# Nanobody design against a winged helix-turn-helix regulator

The target is a winged helix-turn-helix transcriptional regulator from Methanocorpusculaceae.

Target sequence: MHPAHPSRKSGQNNQRVSALPNLITAYLQENPGAQLYKIVEAVSASRGAVTYQLRTMTAKGVIKVHEETGCRRYYLHSFEYAKDTAVLQIFLENETKSDIIDNLQKTPGLSRKELAARIGIPENTLYRHIAALSDAGILKRKRDGHRWLYTIAEKTETELQ

Starting nanobody, numbered sequentially along the chain: QVQLQESGGGLVQAGESLRLSCAASGGIFSFYNMGWFRQAPGKEREFVASISRSGSTRYAMDFVKGRFTISRDNSKNTLYLQMNSLKPEDTAVYYCAATVGSRGLDDPDRYLYWGQGTQVTVSS

This is the structural model for those sequences.
Amino acid sequence: MHPAHPSRKSGQNNQRVSALPNLITAYLQENPGAQLYKIVEAVSASRGAVTYQLRTMTAKGVIKVHEETGCRRYYLHSFEYAKDTAVLQIFLENETKSDIIDNLQKTPGLSRKELAARIGIPENTLYRHIAALSDAGILKRKRDGHRWLYTIAEKTETELQ
Amino acid sequence: QVQLQESGGGLVQAGESLRLSCAASGGIFSFYNMGWFRQAPGKEREFVASISRSGSTRYAMDFVKGRFTISRDNSKNTLYLQMNSLKPEDTAVYYCAATVGSRGLDDPDRYLYWGQGTQVTVSS
């Protein structure tokens, strides 16, 4: 339950009042279409606190929500999600994310370890980028024994071609 | 599928200028980092210039020396190479190329899509 009165207003920015909305905003700038559990992990706050902030920010028009096949994805309100290309455009501006997409365009069905080796970055760094692309619906995965193989989602592949 | 077609090549005299164009169709042009490469007879294909999807440019360190300018017009799905002060050494087939990847844009092996090339011949 939040207080009936807003937090203290001053000549200072919102830095002292609350860090959580700013952290969520920064995360969604770099990771449009993120799901709740990823936002919770990224901002290192309780699930309840993040859920409340997402509702508040949505009600204020700071962010928006898209639901597809039972999955809720969060975007900054300025994000033009109405065109699927806008999501991909933002992700492609990230050097690591664009290299993941490039490698999977050339060779579908690579594991996380294989992608890390081809791109030349640590696997734990790659993990977060793959997770963001998967949460946004850009990548899909299929089980191959004890590992996952990644491919570009059909809709994304159509946009690239 | 992304398709690239170069134009604007031809025969010019040393010291003259030429503008190459590369028309892209298929796919969404703004997704792609673009490059120009060239190949002279008996030589390996070499990097000339690249321009990222955000507009950042990079040029070959040696022979360009401020004479060439890469640019793009996303509204026309077209990549350009303005070549000034042409020298006989610039004689080559010029290729445009595209990739979504961001690393190694000076390496032709990083590019997925290629045009068929346009001949530029610079006479003495």
């Amino acid at each position: 339950m939040h207080p009936a009165h807003p937090s203290r207003k001053s000549g200072q920015n919102n830095q002292r009042v609350s860090a959580l909305p700013n952290l969520i905003t920064a995360y969604l700038q770099e990771n449009p279409g993120a799901q709740l559990y990823k936002i919770v992990e990224a901002v290192s706050a309780s699930r309840g606190a993040v859920t409340y902030q997402l509702r508040t920010m949505t009600a204020k028009g700071v962010i928006k929500v898209h639901e597809e096949t039972g999955c809720r994805r969060y975007y900054l309100h300025s994000f033009e999600y109405a065109k699927d290309t806008a999501v991909l455009q933002i992700f492609l501006e990230n050097e690591t994310k664009s290299d993941i997409i490039d490698n999977l365009q050339k060779t579908p069905g690579l594991s996380r370890k294989e992608l890390a080796a081809r791109i030349g970055i640590p696997e734990n760094t790659l993990y977060r980028h793959i997770a963001a692309l998967s949460d946004a619906g850009i990548l899909k995965r299929k089980r191959d024994g004890h590992r996952w193989l990644y491919t570009i989602a059909e809709k994304t592949e159509t946009e690239l071609q | 599928q992304v398709q690239l077609q170069e134009s604007g090549g031809g025969l010019v005299q040393a010291g003259e200028s030429l503008r190459l164009s590369c028309a892209a169709s298929g796919g969404i042009f703004s997704f792609y980092n673009m490059g120009w490469f060239r190949q002279a007879p008996g030589k390996e294909r070499e990097f000339v210039a690249s321009i990222s999807r955000s507009g950042s440019t990079r040029y070959a360190m040696d022979f360009v020396k401020g004479r060439f300018t890469i640019s793009r017009d996303n509204s026309k799905n077209t990549l350009y190479l303005q070549m000034n002060s042409l020298k006989p050494e610039d004689t080559a087939v010029y290729y445009c190329a595209a990739t979504v990847g961001s690393r190694g844009l000076d390496d032709p092996d990083r590019y997925l899509y290629w045009g068929q090339g346009t001949q530029v011949t610079v006479s003495s």

All structures and binding outcomes here are computed rather than measured.

## Design 1

In the starting binder, our first reference, Ser30 hydrogen-bonds to target Gln89, and Leu112 rests against target Gln105 and Lys106. Is S30D with L112I a gain-of-affinity change?

Prediction: No, it greatly reduces affinity. No reliable binding arrangement emerges, and the reference stands. The new charge or isoleucine's earlier branching may fit poorly, but their effects cannot be separated.

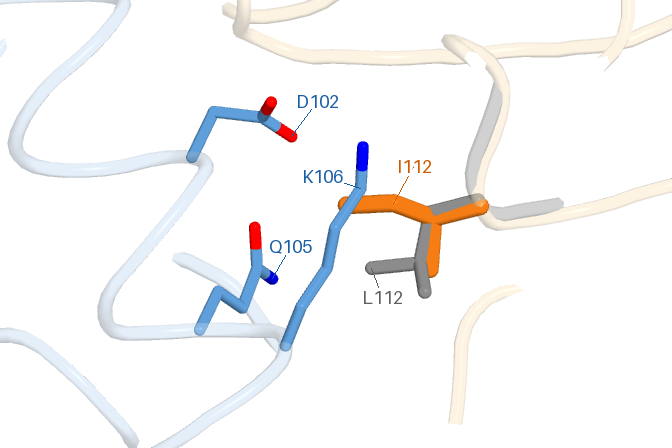
L112I near target Asp102, Gln105 and Lys106, with the old side chain gray, the new one orange and target residues blue. Only one of the repeated predictions is pictured each time, with dashes for its possible hydrogen bonds; some don't hold up in repeat predictions, and the text doesn't count them.

## Design 2

Binder Ser30 bonds to target Gln89, while binder Ser102 touches target Glu95 and hydrogen-bonds to Ser98 and Asp99. Would S30N with S102T be a gain or a loss for binding?

Prediction: A large loss. The binder's placement becomes uncertain, and both serines stay. Both swaps preserve polarity, so added bulk may be the problem.

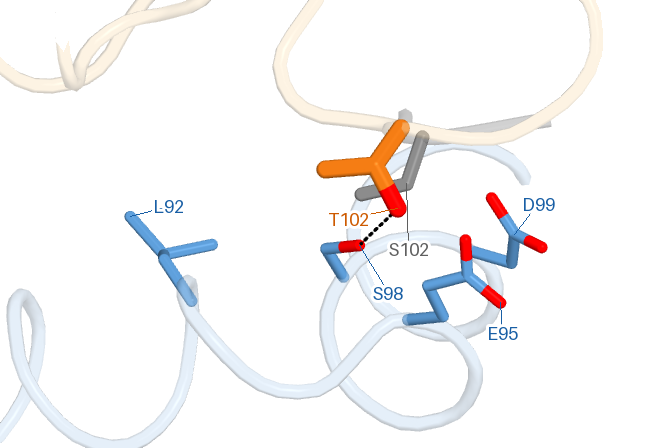
S102T with target Leu92, Glu95, Ser98 and Asp99.

## Design 3

Binder Phe31 nestles among target Thr85, Leu88, Gln89, Leu92, Glu159 and Leu160. Binder Arg53 lies against target Leu92 and hydrogen-bonds to its backbone. What's the binding verdict on F31W with R53N?

Prediction: Unfavorable, with much weaker binding. The complex is poorly defined, and the pair is dropped. Tryptophan may crowd phenylalanine's niche, or asparagine may be too short to reach the target backbone.

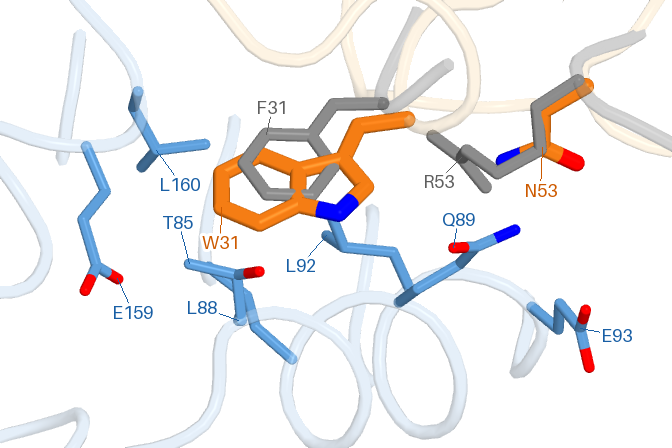
F31W and R53N with target Thr85, Leu88, Gln89, Leu92, Glu93, Glu159 and Leu160.

## Design 4

Binder Ile28 touches target Thr85, and binder Arg53 bonds to target Leu92. Is the effect of I28N with R53F on affinity enhancing, neutral or detrimental?

Prediction: Strongly detrimental. No dependable pose results, and neither swap is kept. Phenylalanine's side chain cannot donate arginine's hydrogen bond, a plausible cause, though I28N may contribute.

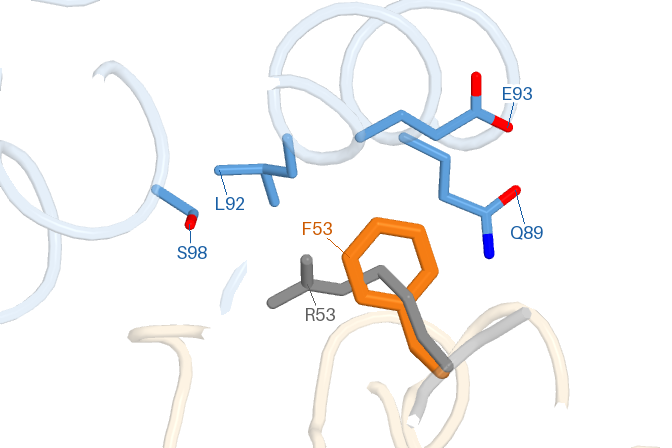
R53F with target Gln89, Leu92, Glu93 and Ser98.

## Design 5

Binder Val100 contacts target Ile101 and Asp102, and binder Leu112 contacts target Gln105 and Lys106. Would V100I with L112Y make binding worse or better?

Prediction: Neither to any real extent, so the reference stays. Ile100 keeps valine's partners and adds target Ser98 and Leu160, while Tyr112 retains only target Lys106. The packing changes may cancel, or each may matter little.

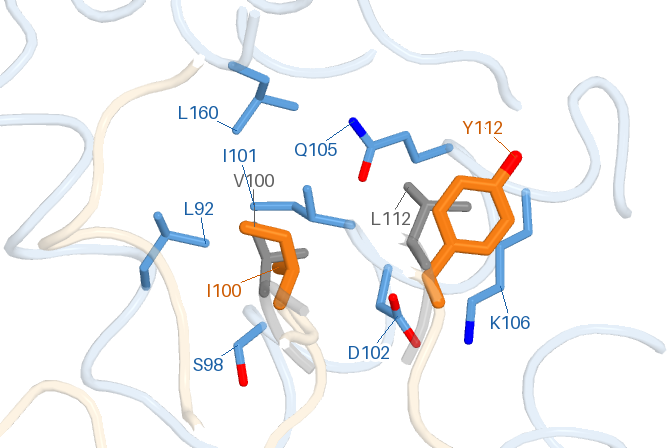
V100I and L112Y with target Leu92, Ser98, Ile101, Asp102, Gln105, Lys106 and Leu160.

## Design 6

Binder Ile28 sits against target Thr85. Binder Arg110 forms salt bridges with target Asp99 and Asp102, and its backbone bonds to target Lys106, whose positive charge lies near its own. Is I28S with R110Q a gain-of-affinity change?

Prediction: Yes, affinity improves, and this becomes the reference. Ser28 only grazes target Thr85, Glu159 and Leu160. Gln110 keeps the backbone bond without the salt bridges, and binder Arg103 loses hydrogen bonds to target Glu95 and Thr96. Relief of charge repulsion may outweigh these losses, although neither swap is tested alone.

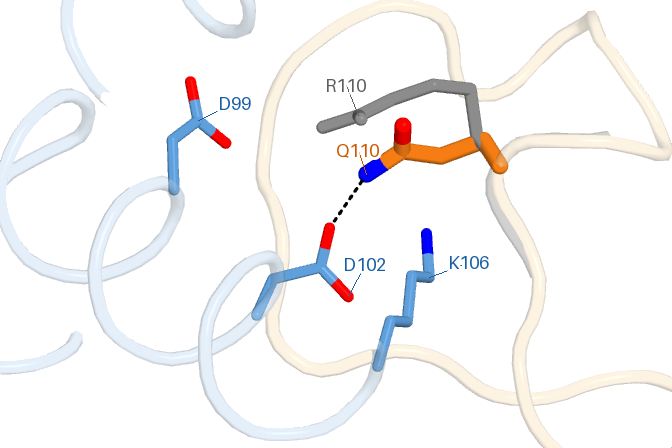
R110Q with target Asp99, Asp102 and Lys106.

## Design 7

Binder Tyr32 hydrogen-bonds to the backbone of target Leu160, and binder Arg103 forms salt bridges with target Glu95 and Asp99. Would Y32I with R103N be a gain or a loss?

Prediction: A large loss in binding. The binder cannot be placed reliably, and the reference holds. Isoleucine lacks tyrosine's hydroxyl and asparagine lacks a charge to match the acidic patch, so either could be responsible.

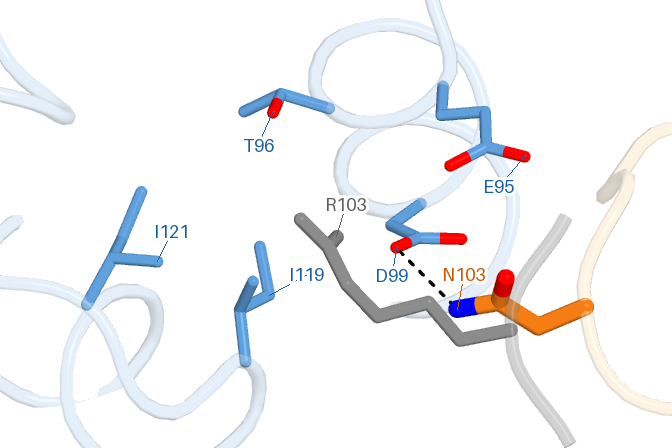
R103N with target Glu95, Thr96, Asp99, Ile119 and Ile121.

## Design 8

Binder Gly27 bonds backbone to backbone with target Gln161, and binder Tyr113 brushes target Gln105 and Gln161. What's the verdict on G27Y with Y113L?

Prediction: Unfavorable, with weaker binding, so both are discarded. Neither new residue holds a lasting contact, although binder Ser28 now touches target Leu160 and bonds to its backbone. Glycine may permit a loop shape that tyrosine disfavors.

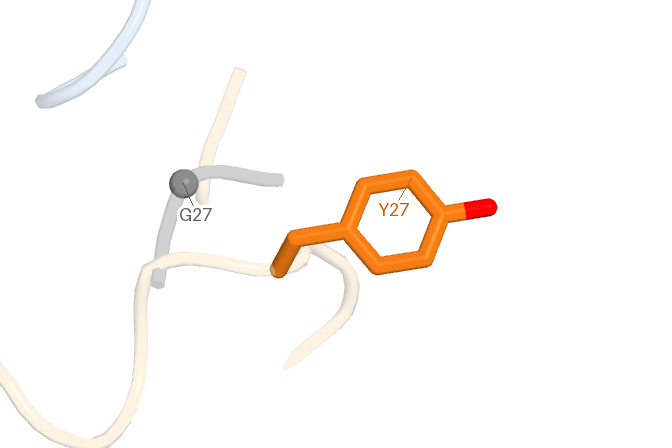
G27Y, with the old binder laid onto the new pose and no target residue near enough to draw.

## Design 9

Binder Ser102 touches target Glu95 and bonds to Ser98 and Asp99, while the backbone of binder Gln110 bonds to target Lys106. Is S102H with Q110R enhancing, neutral or detrimental for affinity?

Prediction: Strongly detrimental, leaving the reference unchanged. His102 keeps its contacts with target Glu95 and Asp99 but loses the bond to Ser98. Arg110 only skims target Asp99, Asp102 and Lys106. Histidine may be too large, and arginine may bring back repulsion without its former salt bridges.

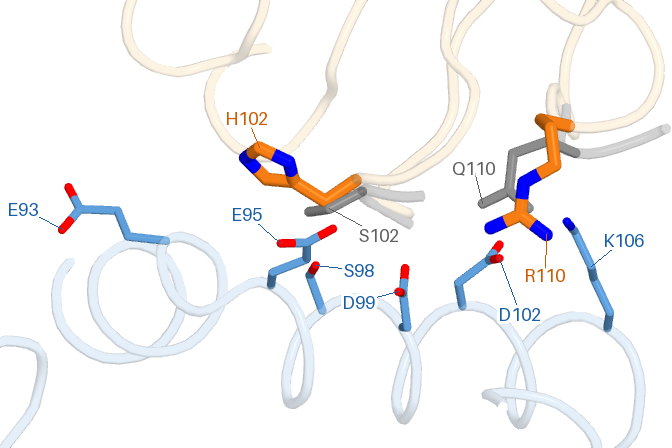
S102H and Q110R with target Glu93, Glu95, Ser98, Asp99, Asp102 and Lys106.

## Design 10

Binder Thr99 hydrogen-bonds to target Asp102, while binder Asp107 has no persistent target contact. Would T99F with D107N make binding worse or better?

Prediction: Better, and both swaps join the reference. Phe99 lightly touches target Asp102 and Lys106, and Asn107 remains unengaged. Binder Ser102 trades its bond to target Ser98 for another to Asp99, and binder Arg103 stops packing against that aspartate. These contacts do not clearly explain the gain, though removing a negative charge might help against an acidic surface.

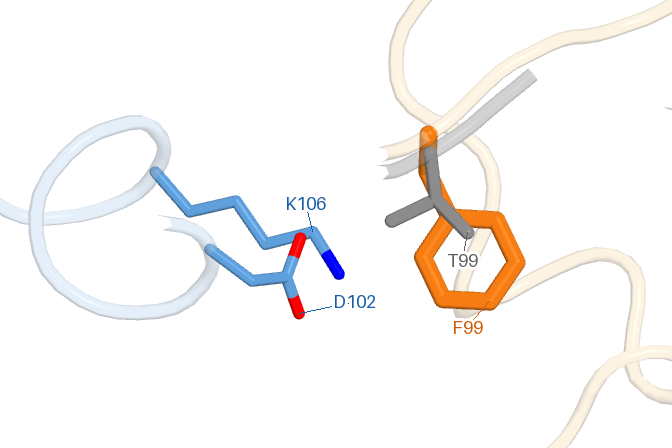
T99F with target Asp102 and Lys106.

## Design 11

Binder Gly27 bonds to the backbone of target Gln161, and binder Arg53 now bonds to target Ser98 as well as Leu92. Is G27E with R53N a gain-of-affinity change?

Prediction: No, affinity falls sharply. There is no convincing pose, and both swaps are dropped. R53N also appears in design 3, suggesting that arginine's reach matters, but losing glycine's flexibility could hurt too.

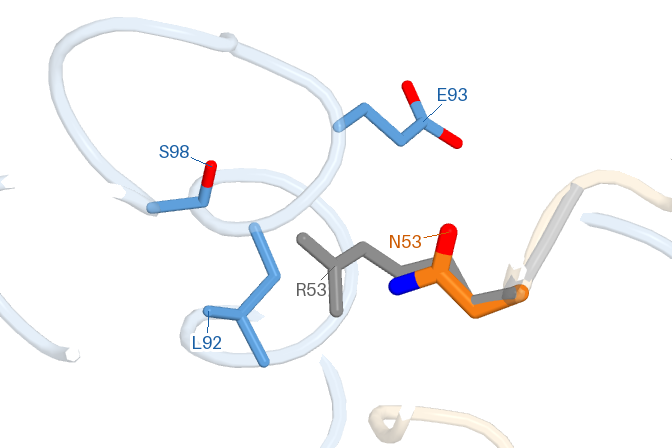
R53N with target Leu92, Glu93 and Ser98, the variant laid onto the earlier design's pose.

## Design 12

Binder Gly26 makes glancing contact with target Gln161, as binder Tyr113 does with target Gln105 and Gln161. Would G26S with Y113T be a gain or a loss for binding?

Prediction: A gain, giving a new reference. Ser26 hydrogen-bonds to the backbone of target Gln161, while Thr113 has no stable contact. Binder Ser28 now leans on target Leu160 and bonds to the backbones of Leu160 and Gln161. Binder Gly27 and Ser30 lose their backbone bonds to the target. A better grip on the target's chain end may explain the gain, though Y113T could share the credit.

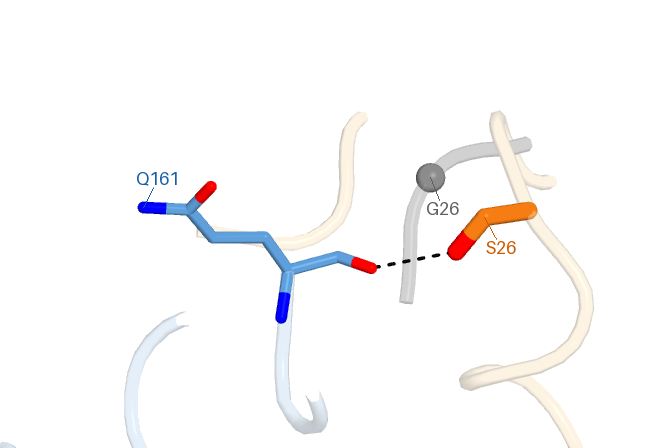
G26S with target Gln161.

## Design 13

Binder Val100 now fits against target Leu92, Ile101 and Asp102, and binder Gly101 grazes target Ser98, Asp99 and Asp102. What's the verdict on V100I with G101E?

Prediction: Unfavorable, with far weaker binding. The pose is uncertain, and the reference stays. Glutamate beside the target's aspartates is the likelier culprit, since V100I is tolerated in design 5, albeit among different neighbors.

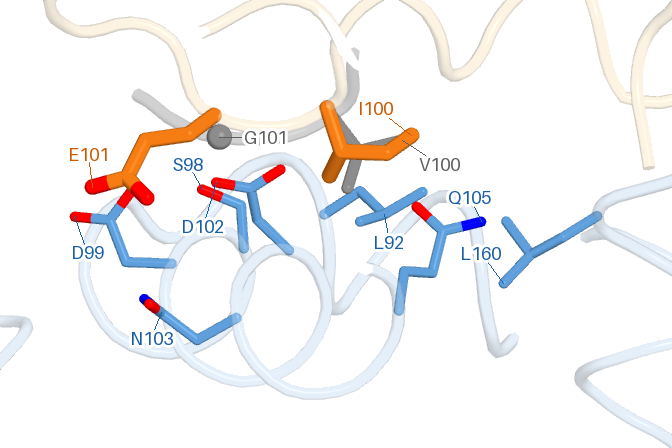
V100I and G101E with target Leu92, Ser98, Asp99, Asp102, Asn103, Gln105 and Leu160, the variant laid onto the earlier design's pose.

## Design 14

Binder Arg53 touches and bonds to target Leu92, while binder Gly101 lies close to target Ser98, Asp99 and Asp102. Is R53V with G101T enhancing, neutral or detrimental for affinity?

Prediction: Strongly detrimental. No trustworthy complex emerges, and neither swap carries forward. Valine cannot replace arginine's hydrogen bond, and threonine may crowd the space beside the target helix; either could explain the loss.

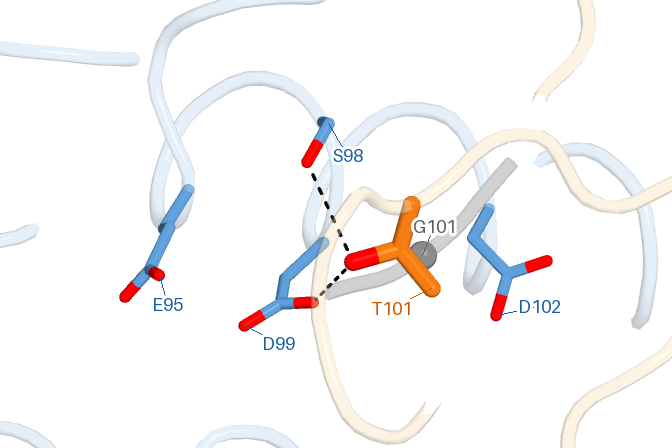
G101T with target Glu95, Ser98, Asp99 and Asp102.

## Design 15

Binder Val100 contacts target Leu92, Ile101 and Asp102, and binder Gln110 bonds through its backbone to target Lys106. Would V100I with Q110L make binding worse or better?

Prediction: Much worse. The binder has no well-defined placement, and the pair is dropped. Leucine may suit the charged surroundings poorly, or isoleucine may no longer fit in this reference, which would also agree with design 13.

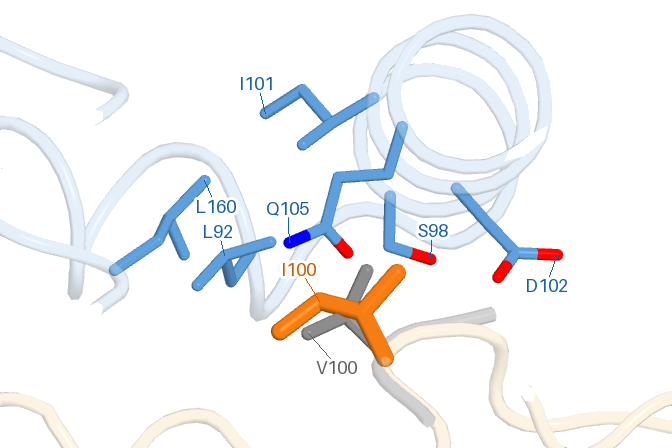
V100I with target Leu92, Ser98, Ile101, Asp102, Gln105 and Leu160, the variant laid onto the earlier design's pose.

## What this target wants

Design 12 is the best overall, with a confidently modelled interface and far better predicted binding than the start. It carries G26S, I28S, T99F, D107N, R110Q and Y113T.

Final sequence: QVQLQESGGGLVQAGESLRLSCAASSGSFSFYNMGWFRQAPGKEREFVASISRSGSTRYAMDFVKGRFTISRDNSKNTLYLQMNSLKPEDTAVYYCAAFVGSRGLDNPDQYLTWGQGTQVTVSS

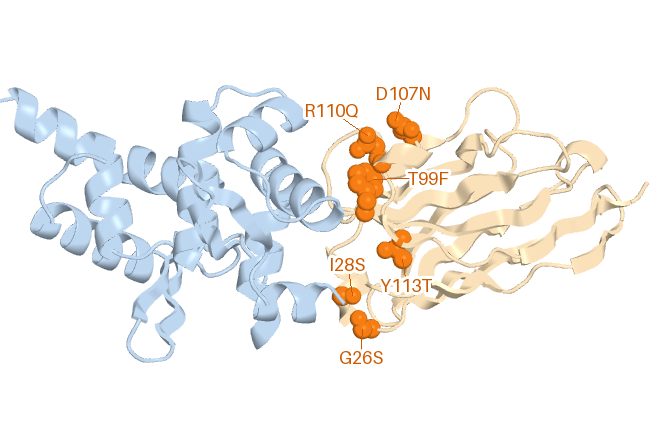
The final complex, with the target pale blue, the binder pale orange and side chains that differ from the start as orange spheres.

Because all swaps come in pairs, preferences at single positions are inferences. At the target's chain end, the predictions favor small hydrogen-bonding side chains, binder Ser26 and Ser28, around a flexible Gly27, along with Tyr32's hydroxyl. Binder Phe31 supplies aromatic packing, and Arg53 is a long donor that reaches the backbone of target Leu92.

Along the target's acidic helix, they favor compact binder residues: nonpolar Val100, Gly101 and polar Ser102. Binder Arg103 is retained, though in the final model it bonds to the backbone of target Ile119 instead of forming salt bridges. Near target Lys106, they favor neutral, polar Gln110 and nonpolar Leu112 on the binder.

The predictions argue against replacing binder Arg53, enlarging binder positions 27, 30, 31, 101 or 102, and placing like charges beside the target's aspartates or Lys106.